Nanobody recognition of a RidA family protein: a study of single and combined mutations

Target, a bacterial RidA family protein (possibly one domain of a longer chain): MTHFERIDPEGDFPYLMGAYSHGVKVPLPGADLIFLTGQKAVDSAGHVIAPGDPEKQTEYVFENTRKLLEAAGATMEHVVKAQIYVLNMQDFPIISKVRNRYFENVRPASVMVQVGALAKPGCVVEVAVTAVVPHR
Starting binder, a nanobody of 113 residues: QVQLQESGGGLVQAGGSLRLSCAASGNTSSVPVMGWYRQAPGKEREFVAAIATDRPPKYADSVKGRFTISRDNAKNTVYLQMNSLKPEDTAVYYCASNDNFYWGQGTQVTVSS

Co-folded model of the target and the binder:
């Protein structure tokens, strides 16, 4: 008996080289609560996508987020919280433009903060989302 | 606090086989995943294979069916059996662990035609 299920997507996702999952799904009365692991612009071969480019990296990150949500039985419309970590707040207009495109009809709770470093050199943005999927 | 040491590289003719080893030492109680990456001249380093204690192994498409990764948990050692080698497998092969925080120094594999 476990209180959550690991999200283990099929397809072209990186093999996680640590003790964590792509996300977890917590079944609750009436809904499933989904926590996704923070997404960085890194492909399944381990390459950083568009190093140092906030626009392309943010697009990659949100597209991966969308794909992971679908693998978990959710959509972007189920997102209720987004935590956005950036290396340079000067990138805010570019990163927020891409974020707004993906969330225009959803409008989740959001935080964006500048951090001292991200774990993968060459990445300039990381996004972790929380979603809620009502049961039918 | 984890050291990784690769061995087993060398020169081999196309169609041949090599077996790489990577031994982890130091604080090995916290090495749940180990894997192999490679870097060919003029190219970016790329994923080859990885194995965890709680998941099936995964392989890059380019090596599936030819390479086999295995792990001896008692020795904290991962092995890469490389069969049917091709010249495009020529690269420095690196061992990685702990969310790619630790890397070995690499071992050269050269496949001649």
């Amino acid at each position: 008996m476990t209180h959550f299920e690991r999200i283990d997507p099929e397809g072209d996702f990186p093999y996680l080289m640590g003790a964590y999952s792509h996300g977890v799904k917590v079944p609750l009365p009436g809904a499933d609560l989904i926590f996704l692991t923070g997404q960085k612009a890194v492909d399944s071969a381990g390459h950083v996508i568009a190093p140092g480019d906030p626009e392309k990296q943010t697009e990659y990150v949100f597209e991966n987020t969308r794909k992971l949500l679908e693998a978990a039985g959710a959509t972007m419309e189920h997102v209720v919280k987004a935590q956005i970590y950036v290396l340079n707040m000067q990138d805010f207009p570019i990163i927020s433009k891409v974020r707004n495109r993906y969330f225009e009809n959803v409008r989740p709770a959001s935080v964006m903060v500048q951090v001292g470093a991200l774990a993968k050199p060459g990445c300039v943005v990381e996004v972790a989302v929380t979603a809620v999927v009502p049961h039918r | 606090q984890v050291q990784l040491q690769e061995s087993g590289g060398g020169l081999v003719q196309a169609g041949g086989s090599l077996r790489l080893s990577c031994a982890a030492s130091g604080n090995t109680s916290s090495v749940p995943v180990m894997g192999w990456y490679r870097q060919a001249p003029g190219k970016e380093r790329e994923f080859v294979a990885a194995i965890a204690t709680d998941r099936p192994p995964k392989y890059a498409d380019s090596v599936k069916g030819r390479f086999t990764i295995s792990r001896d948990n008692a020795k904290n050692t991962v092995y890469l059996q490389m069969n049917s080698l091709k010249p495009e497998d020529t690269a420095v092969y690196y061992c990685a662990s702990n969310d790619n925080f630790y890397w070995g120094q690499g071992t050269q594999v050269t496949v001649s035609s």

Residues in both chains are numbered sequentially along the sequences shown, not by an antibody scheme. The starting nanobody was modelled against two loop segments of the target. One ran from F13 to Y20, with Y15 and M17 prominent, and the other included A45 and H47. In the binder's CDR2, the backbones of A52 and P56 hydrogen-bonded to target Y15, while the side chain of R55 reached the backbone of target L16 and G18. In CDR3, D99 paired with target M17 through the backbone and hydrogen-bonded to target Y20. CDR1 and the framework supplied further contacts. All structures and binding effects described here were computed, not measured. Each variant was compared with the parent sequence, meaning the best design up to that point.

The first variant carried V to F at position 33, in CDR1. Its predicted affinity was lower, and the parent sequence was kept. V33 had rested against target Y15, M17 and G18, whereas the model gave F33 no reliable placement. The larger aromatic ring was probably too bulky for a space that valine already filled.

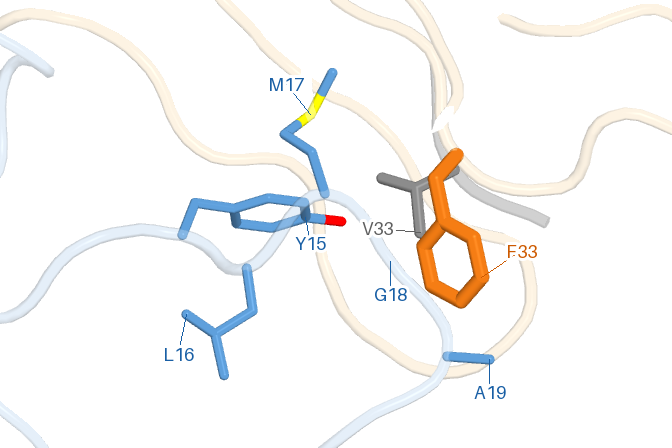
Close-up of V to F at position 33, with the old side chain gray, the new one orange, and target residues Y15, L16, M17, G18 and A19 blue. In every panel, a dashed line is a polar contact in that particular model; some don't hold up in repeat predictions, and the text doesn't count them.

The next variant combined P to R at position 56, in CDR2, with D to G at position 99, in CDR3. Predicted affinity was again lower, so neither mutation was carried forward. P56 had offered a backbone hydrogen bond to target Y15, and D99 had bonded to target M17 and Y20. Neither replacement was placed with confidence. Glycine has no side chain with which to replace the aspartate's contact to Y20, a likely part of the loss, though the two effects cannot be separated.

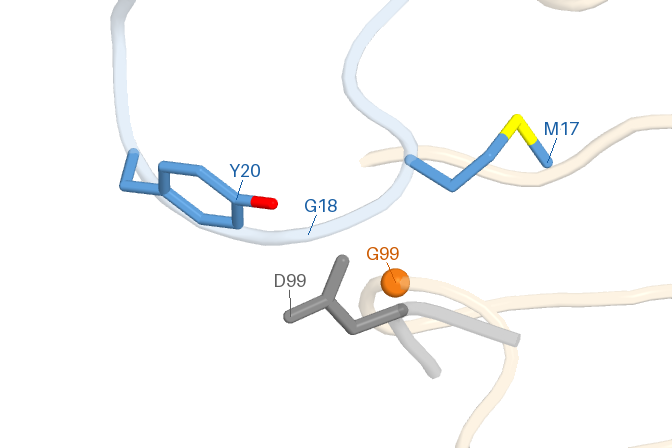
Close-up of D to G at position 99, with target residues M17, G18 and Y20.

Two neighbors in CDR2 changed together in the following variant: I to F at position 51 and A to V at position 52. This pair had lower predicted affinity than the parent sequence, which remained in use. I51 had made only marginal contact with target Y15, while A52 had hydrogen-bonded to the same tyrosine through its backbone. The model settled on no dependable position for either new residue. Both side chains were larger than the originals, so crowding beside Y15 is a plausible cause, but the variant does not show which one mattered.

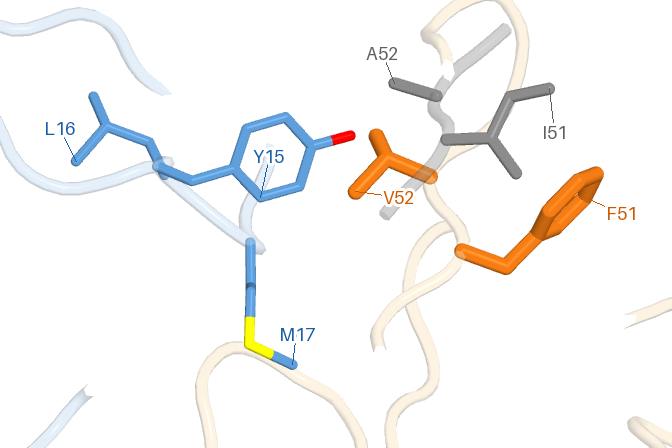
Close-up of I to F at position 51 and A to V at position 52, with target residues Y15, L16 and M17.

R to P at position 55, also in CDR2, was tested alone. Predicted affinity was lower, and R55 stayed. The arginine had lain along target Y15 while its side chain hydrogen-bonded to the backbone of target L16 and G18. Proline has no polar side chain that could make those bonds, which probably explains the decline; its own position was modelled without confidence.

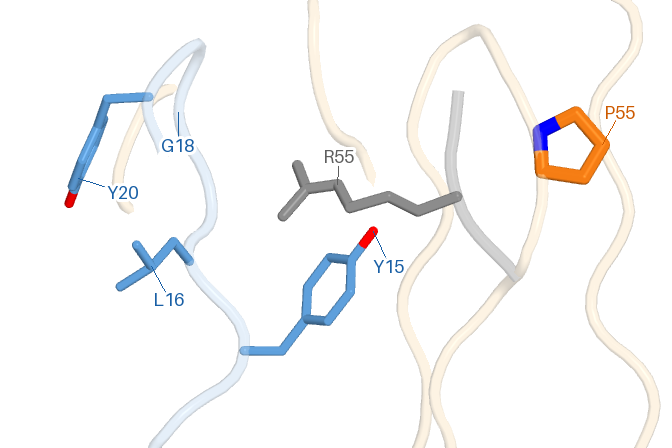
Close-up of R to P at position 55, with target residues Y15, L16, G18 and Y20.

In CDR3, N to F at position 100 gave higher predicted affinity, and this variant became the parent sequence. N100 had touched target M17 alone; F100 covered M17, A45 and G46. Nearby, the binder's Y37 gained contact with target M17 and A45, and the side chain of R45 hydrogen-bonded to the backbone of target A45, although E44 lost its contact with target H47. A large nonpolar ring likely suited this mostly nonpolar patch better than a small amide.

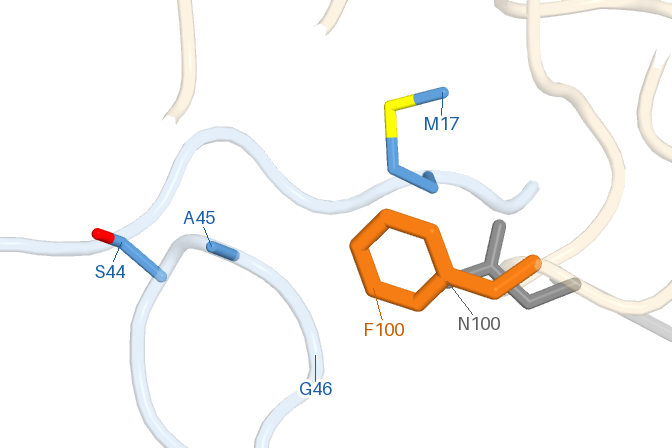
Close-up of N to F at position 100, with target residues M17, S44, A45 and G46.

P to R at position 32, in CDR1, was then introduced into the new parent sequence. The result was lower predicted affinity, and P32 was retained. The proline had sat against target A19, but no trustworthy position emerged for the arginine. A long, charged side chain may have been hard to accommodate in this background.

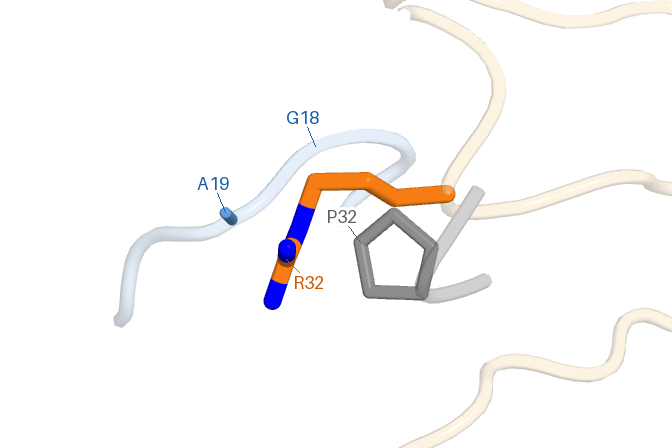
Close-up of P to R at position 32, with target residues G18 and A19.

The next variant returned to position 33, this time with V to A. Predicted affinity was higher, and A33 entered the parent sequence. Direct contact shrank, from target Y15, M17 and G18 to M17 alone. Elsewhere, the side chain of D99 now hydrogen-bonded to the backbone of target M17, replacing the earlier backbone pairing, and F100 reached target P14. Contacts from P32 to A19 and from K58 to the backbone of F13 were lost. The smaller side chain may have let the binder settle more favorably.

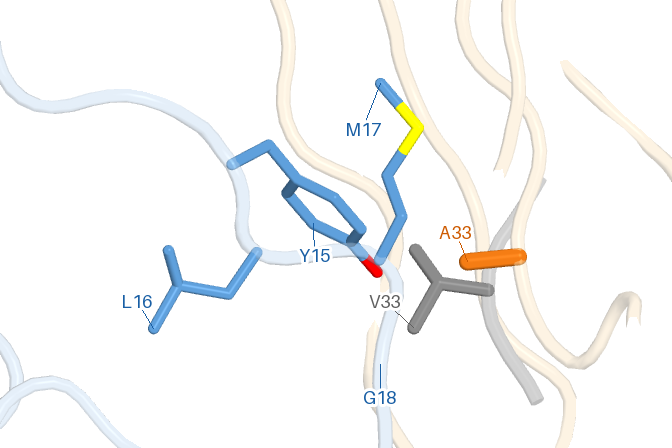
Close-up of V to A at position 33, with target residues Y15, L16, M17 and G18.

K to F at position 58, in CDR2, and D to F at position 99, in CDR3, were made together. Predicted affinity was much lower, and both original residues were kept. K58 had lain against target Y15; D99 had contacted target M17 and Y20 and hydrogen-bonded to both. Neither phenylalanine found a confident place. Phenylalanine cannot replace the hydrogen bonds of the aspartate side chain, a probable contributor, but the share due to position 58 is unknown.

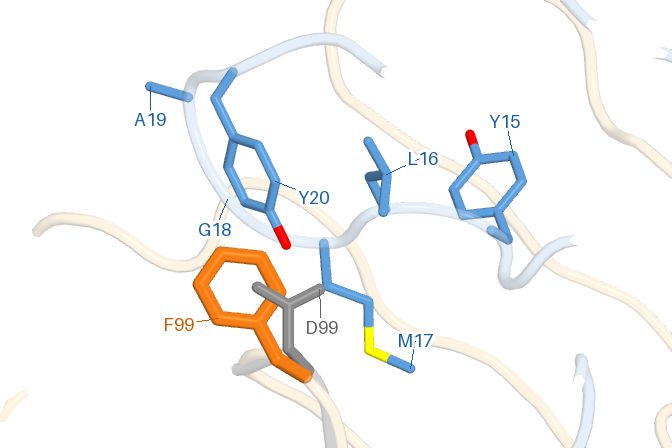
Close-up of D to F at position 99, with the variant laid onto the earlier design's pose and target residues Y15, L16, M17, G18, A19 and Y20 drawn.

Three CDR2 mutations followed as a set: I to V at position 51, A to G at position 52 and P to T at position 57. Predicted affinity was much higher, and all three passed into the parent sequence. V51 still only grazed target Y15, G52 kept its backbone hydrogen bond to Y15, and T57 added a slight touch where P57 had made no stable contact. R55 now lay against Y15, P32 met G18, and K58 formed a salt bridge with target D8. Less bulk at positions 51 and 52 may have eased the fit around Y15, but the gain belongs to the set, not to any one member.

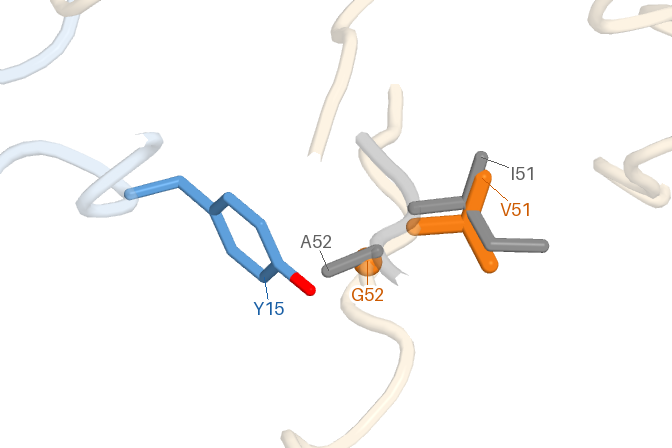
Close-up of I to V at position 51 and A to G at position 52, with target residue Y15.

D to K at position 99 was examined by itself. Predicted affinity was much lower, and the aspartate remained. Its hydrogen bonds to target M17 and Y20 disappeared, leaving K99 with only faint contact to M17 and G18. The framework contacts also rearranged, with F47 regaining target Y15 and A45 while Y37 and R45 lost contacts with A45. Replacing a negative group with a positive one probably removed the polar match at this point.

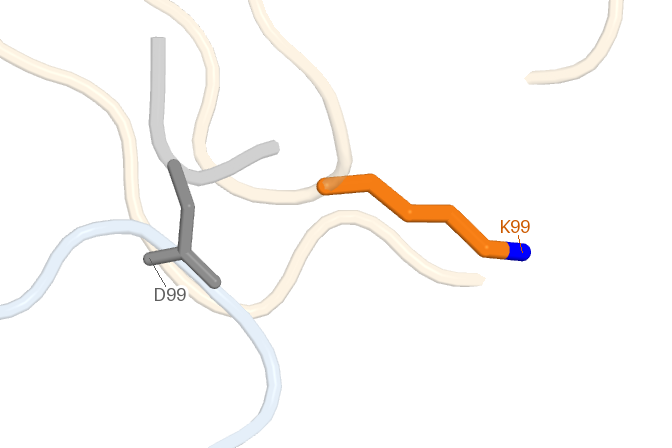
Close-up of D to K at position 99, with the old binder laid onto the new pose and no target residue near enough to be drawn.

F to N at position 100 restored the starting residue within the improved background. Predicted affinity was lower, and F100 was kept. The phenylalanine had covered target P14, M17, A45 and G46; N100 met M17, A45, G46 and K120 only weakly, and the salt bridge from K58 to target D8 was also lost. The small polar side chain probably left the nonpolar surface poorly covered.

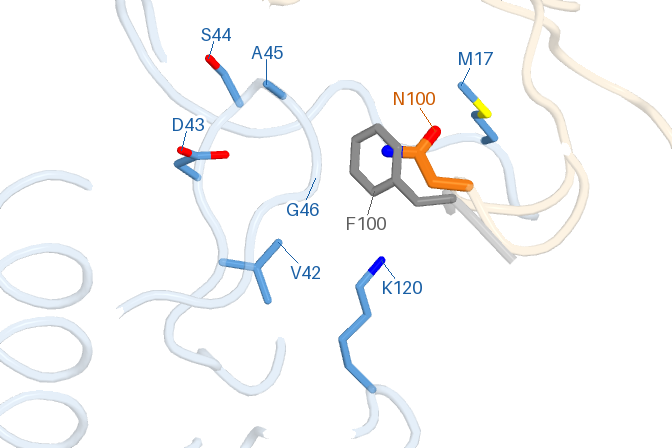
Close-up of F to N at position 100, with target residues M17, V42, D43, S44, A45, G46 and K120.

P to R at position 32 came back, now paired with V to I at position 51. Predicted affinity was higher, and both mutations joined the parent sequence. R32 lay across target G18 and A19, where P32 had met only G18, while I51 touched Y15 as slightly as V51 had. D54 gained contact with G18 and a side-chain hydrogen bond to the backbone of A19, and R45 rested on A45, although the salt bridge to D8 was absent. The longer arginine may have covered more surface. The contacts do not settle why it fared better here than in the earlier background, or how much I51 contributed.

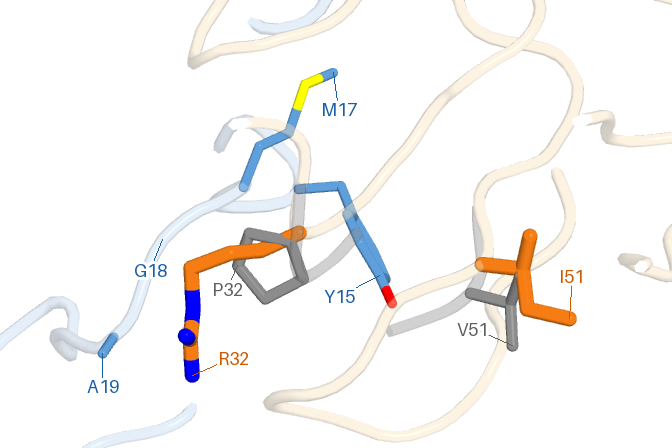
Close-up of P to R at position 32 and V to I at position 51, with target residues Y15, M17, G18 and A19.

P to S at position 56 left predicted affinity much lower, so the proline stayed. Locally nothing seemed missing: S56 kept the backbone hydrogen bond to target Y15 and added another. A33 also gained contacts with Y15 and M17. However, D54 lost its contacts with G18 and A19, and R45 no longer rested on A45. Serine is less rigid than proline, which may have disturbed the loop.

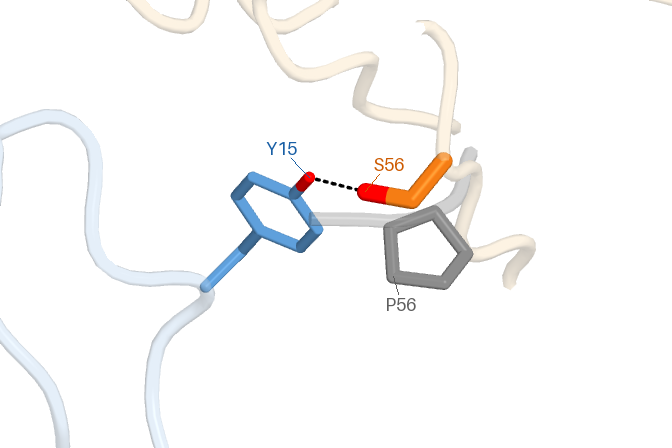
Close-up of P to S at position 56, with target residue Y15.

At position 52, G to K was tried. Predicted affinity was much lower, and the parent sequence did not change. G52 had hydrogen-bonded to target Y15 through its backbone, while K52 could not be placed reliably. A long, charged side chain probably did not fit where glycine had none.

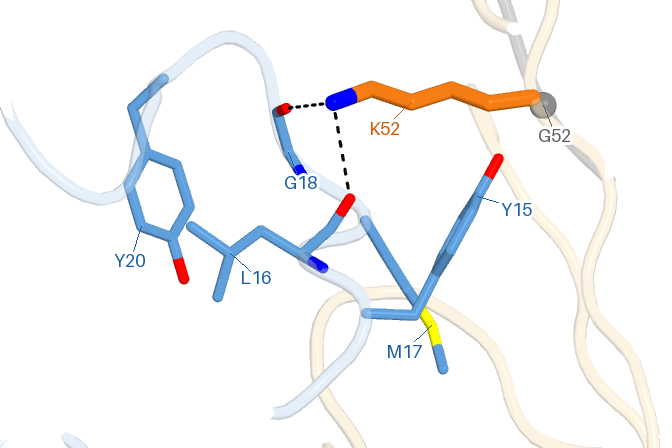
Close-up of G to K at position 52, with target residues Y15, L16, M17, G18 and Y20.

Another variant joined P to D at position 56 with F to H at position 101, in CDR3. Its predicted affinity was much lower, and neither mutation was adopted. D56 hydrogen-bonded to target Y15 but lost the proline's backbone bond, and H101 grazed target A119 just as F101 had. The contacts of D54 with G18 and A19, and of R45 with A45, vanished once more. Loss of the rigid proline is again a possible reason, though the part played by H101 remains open.

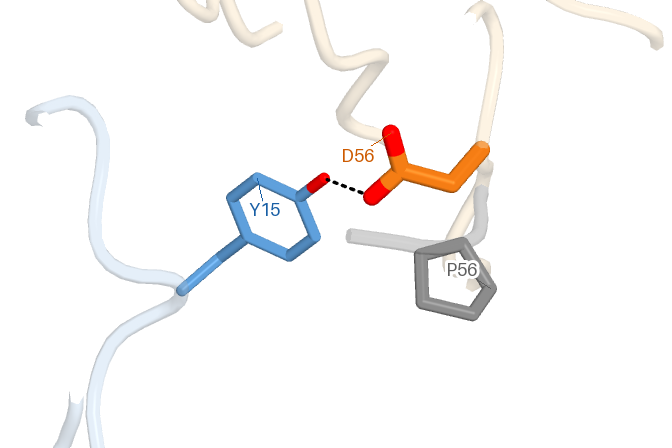
Close-up of P to D at position 56, with target residue Y15.

The best design was therefore the parent sequence carrying R32, A33, G52, T57 and F100, with isoleucine back at position 51. Its predicted affinity was much higher than that of the starting nanobody.

Best design: QVQLQESGGGLVQAGGSLRLSCAASGNTSSVRAMGWYRQAPGKEREFVAAIGTDRPTKYADSVKGRFTISRDNAKNTVYLQMNSLKPEDTAVYYCASNDFFYWGQGTQVTVSS

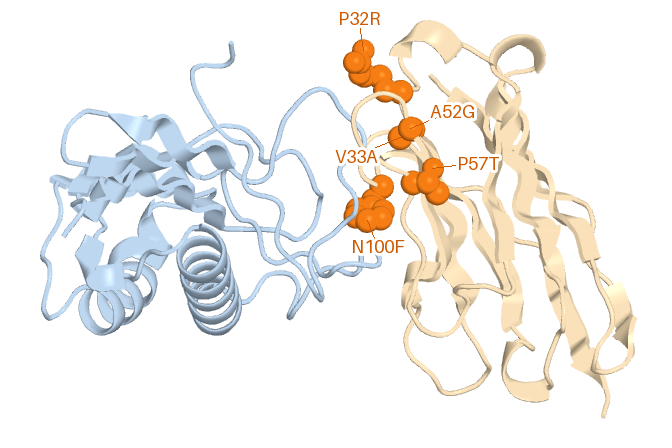
The whole modelled complex, with the target pale blue, the binder pale orange, and the side chains that differ from the starting design shown as orange spheres.

For this target, the predictions favor a binder that follows the loop from P14 to Y20 and also covers the neighboring surface around A45. Position 100 carries much of that second task and favors a large aromatic side chain: phenylalanine outranked asparagine in both backgrounds tested. Position 99 favors aspartate, whose side chain bonds to M17 and Y20; lysine alone was strongly disfavored, and glycine and phenylalanine fell short in combinations. Position 33 favors a small residue, with alanine ahead of valine and phenylalanine behind it.

In CDR2, the predictions favor arginine at position 55 for its reach to the target backbone, and proline at position 56, where even a serine that kept the bond to Y15 did poorly. Position 52 appears to favor minimal bulk. Lysine there was clearly disfavored, while the evidence for glycine over alanine and against valine comes from combined mutations. Valine and isoleucine both appeared in improved designs at position 51, and threonine at position 57 was tested only within a set. Arginine at position 32 seems to depend on its background. What the predictions advise against is bulk at positions 33 and 52, loss of the acidic group at 99, and replacement of the proline at 56.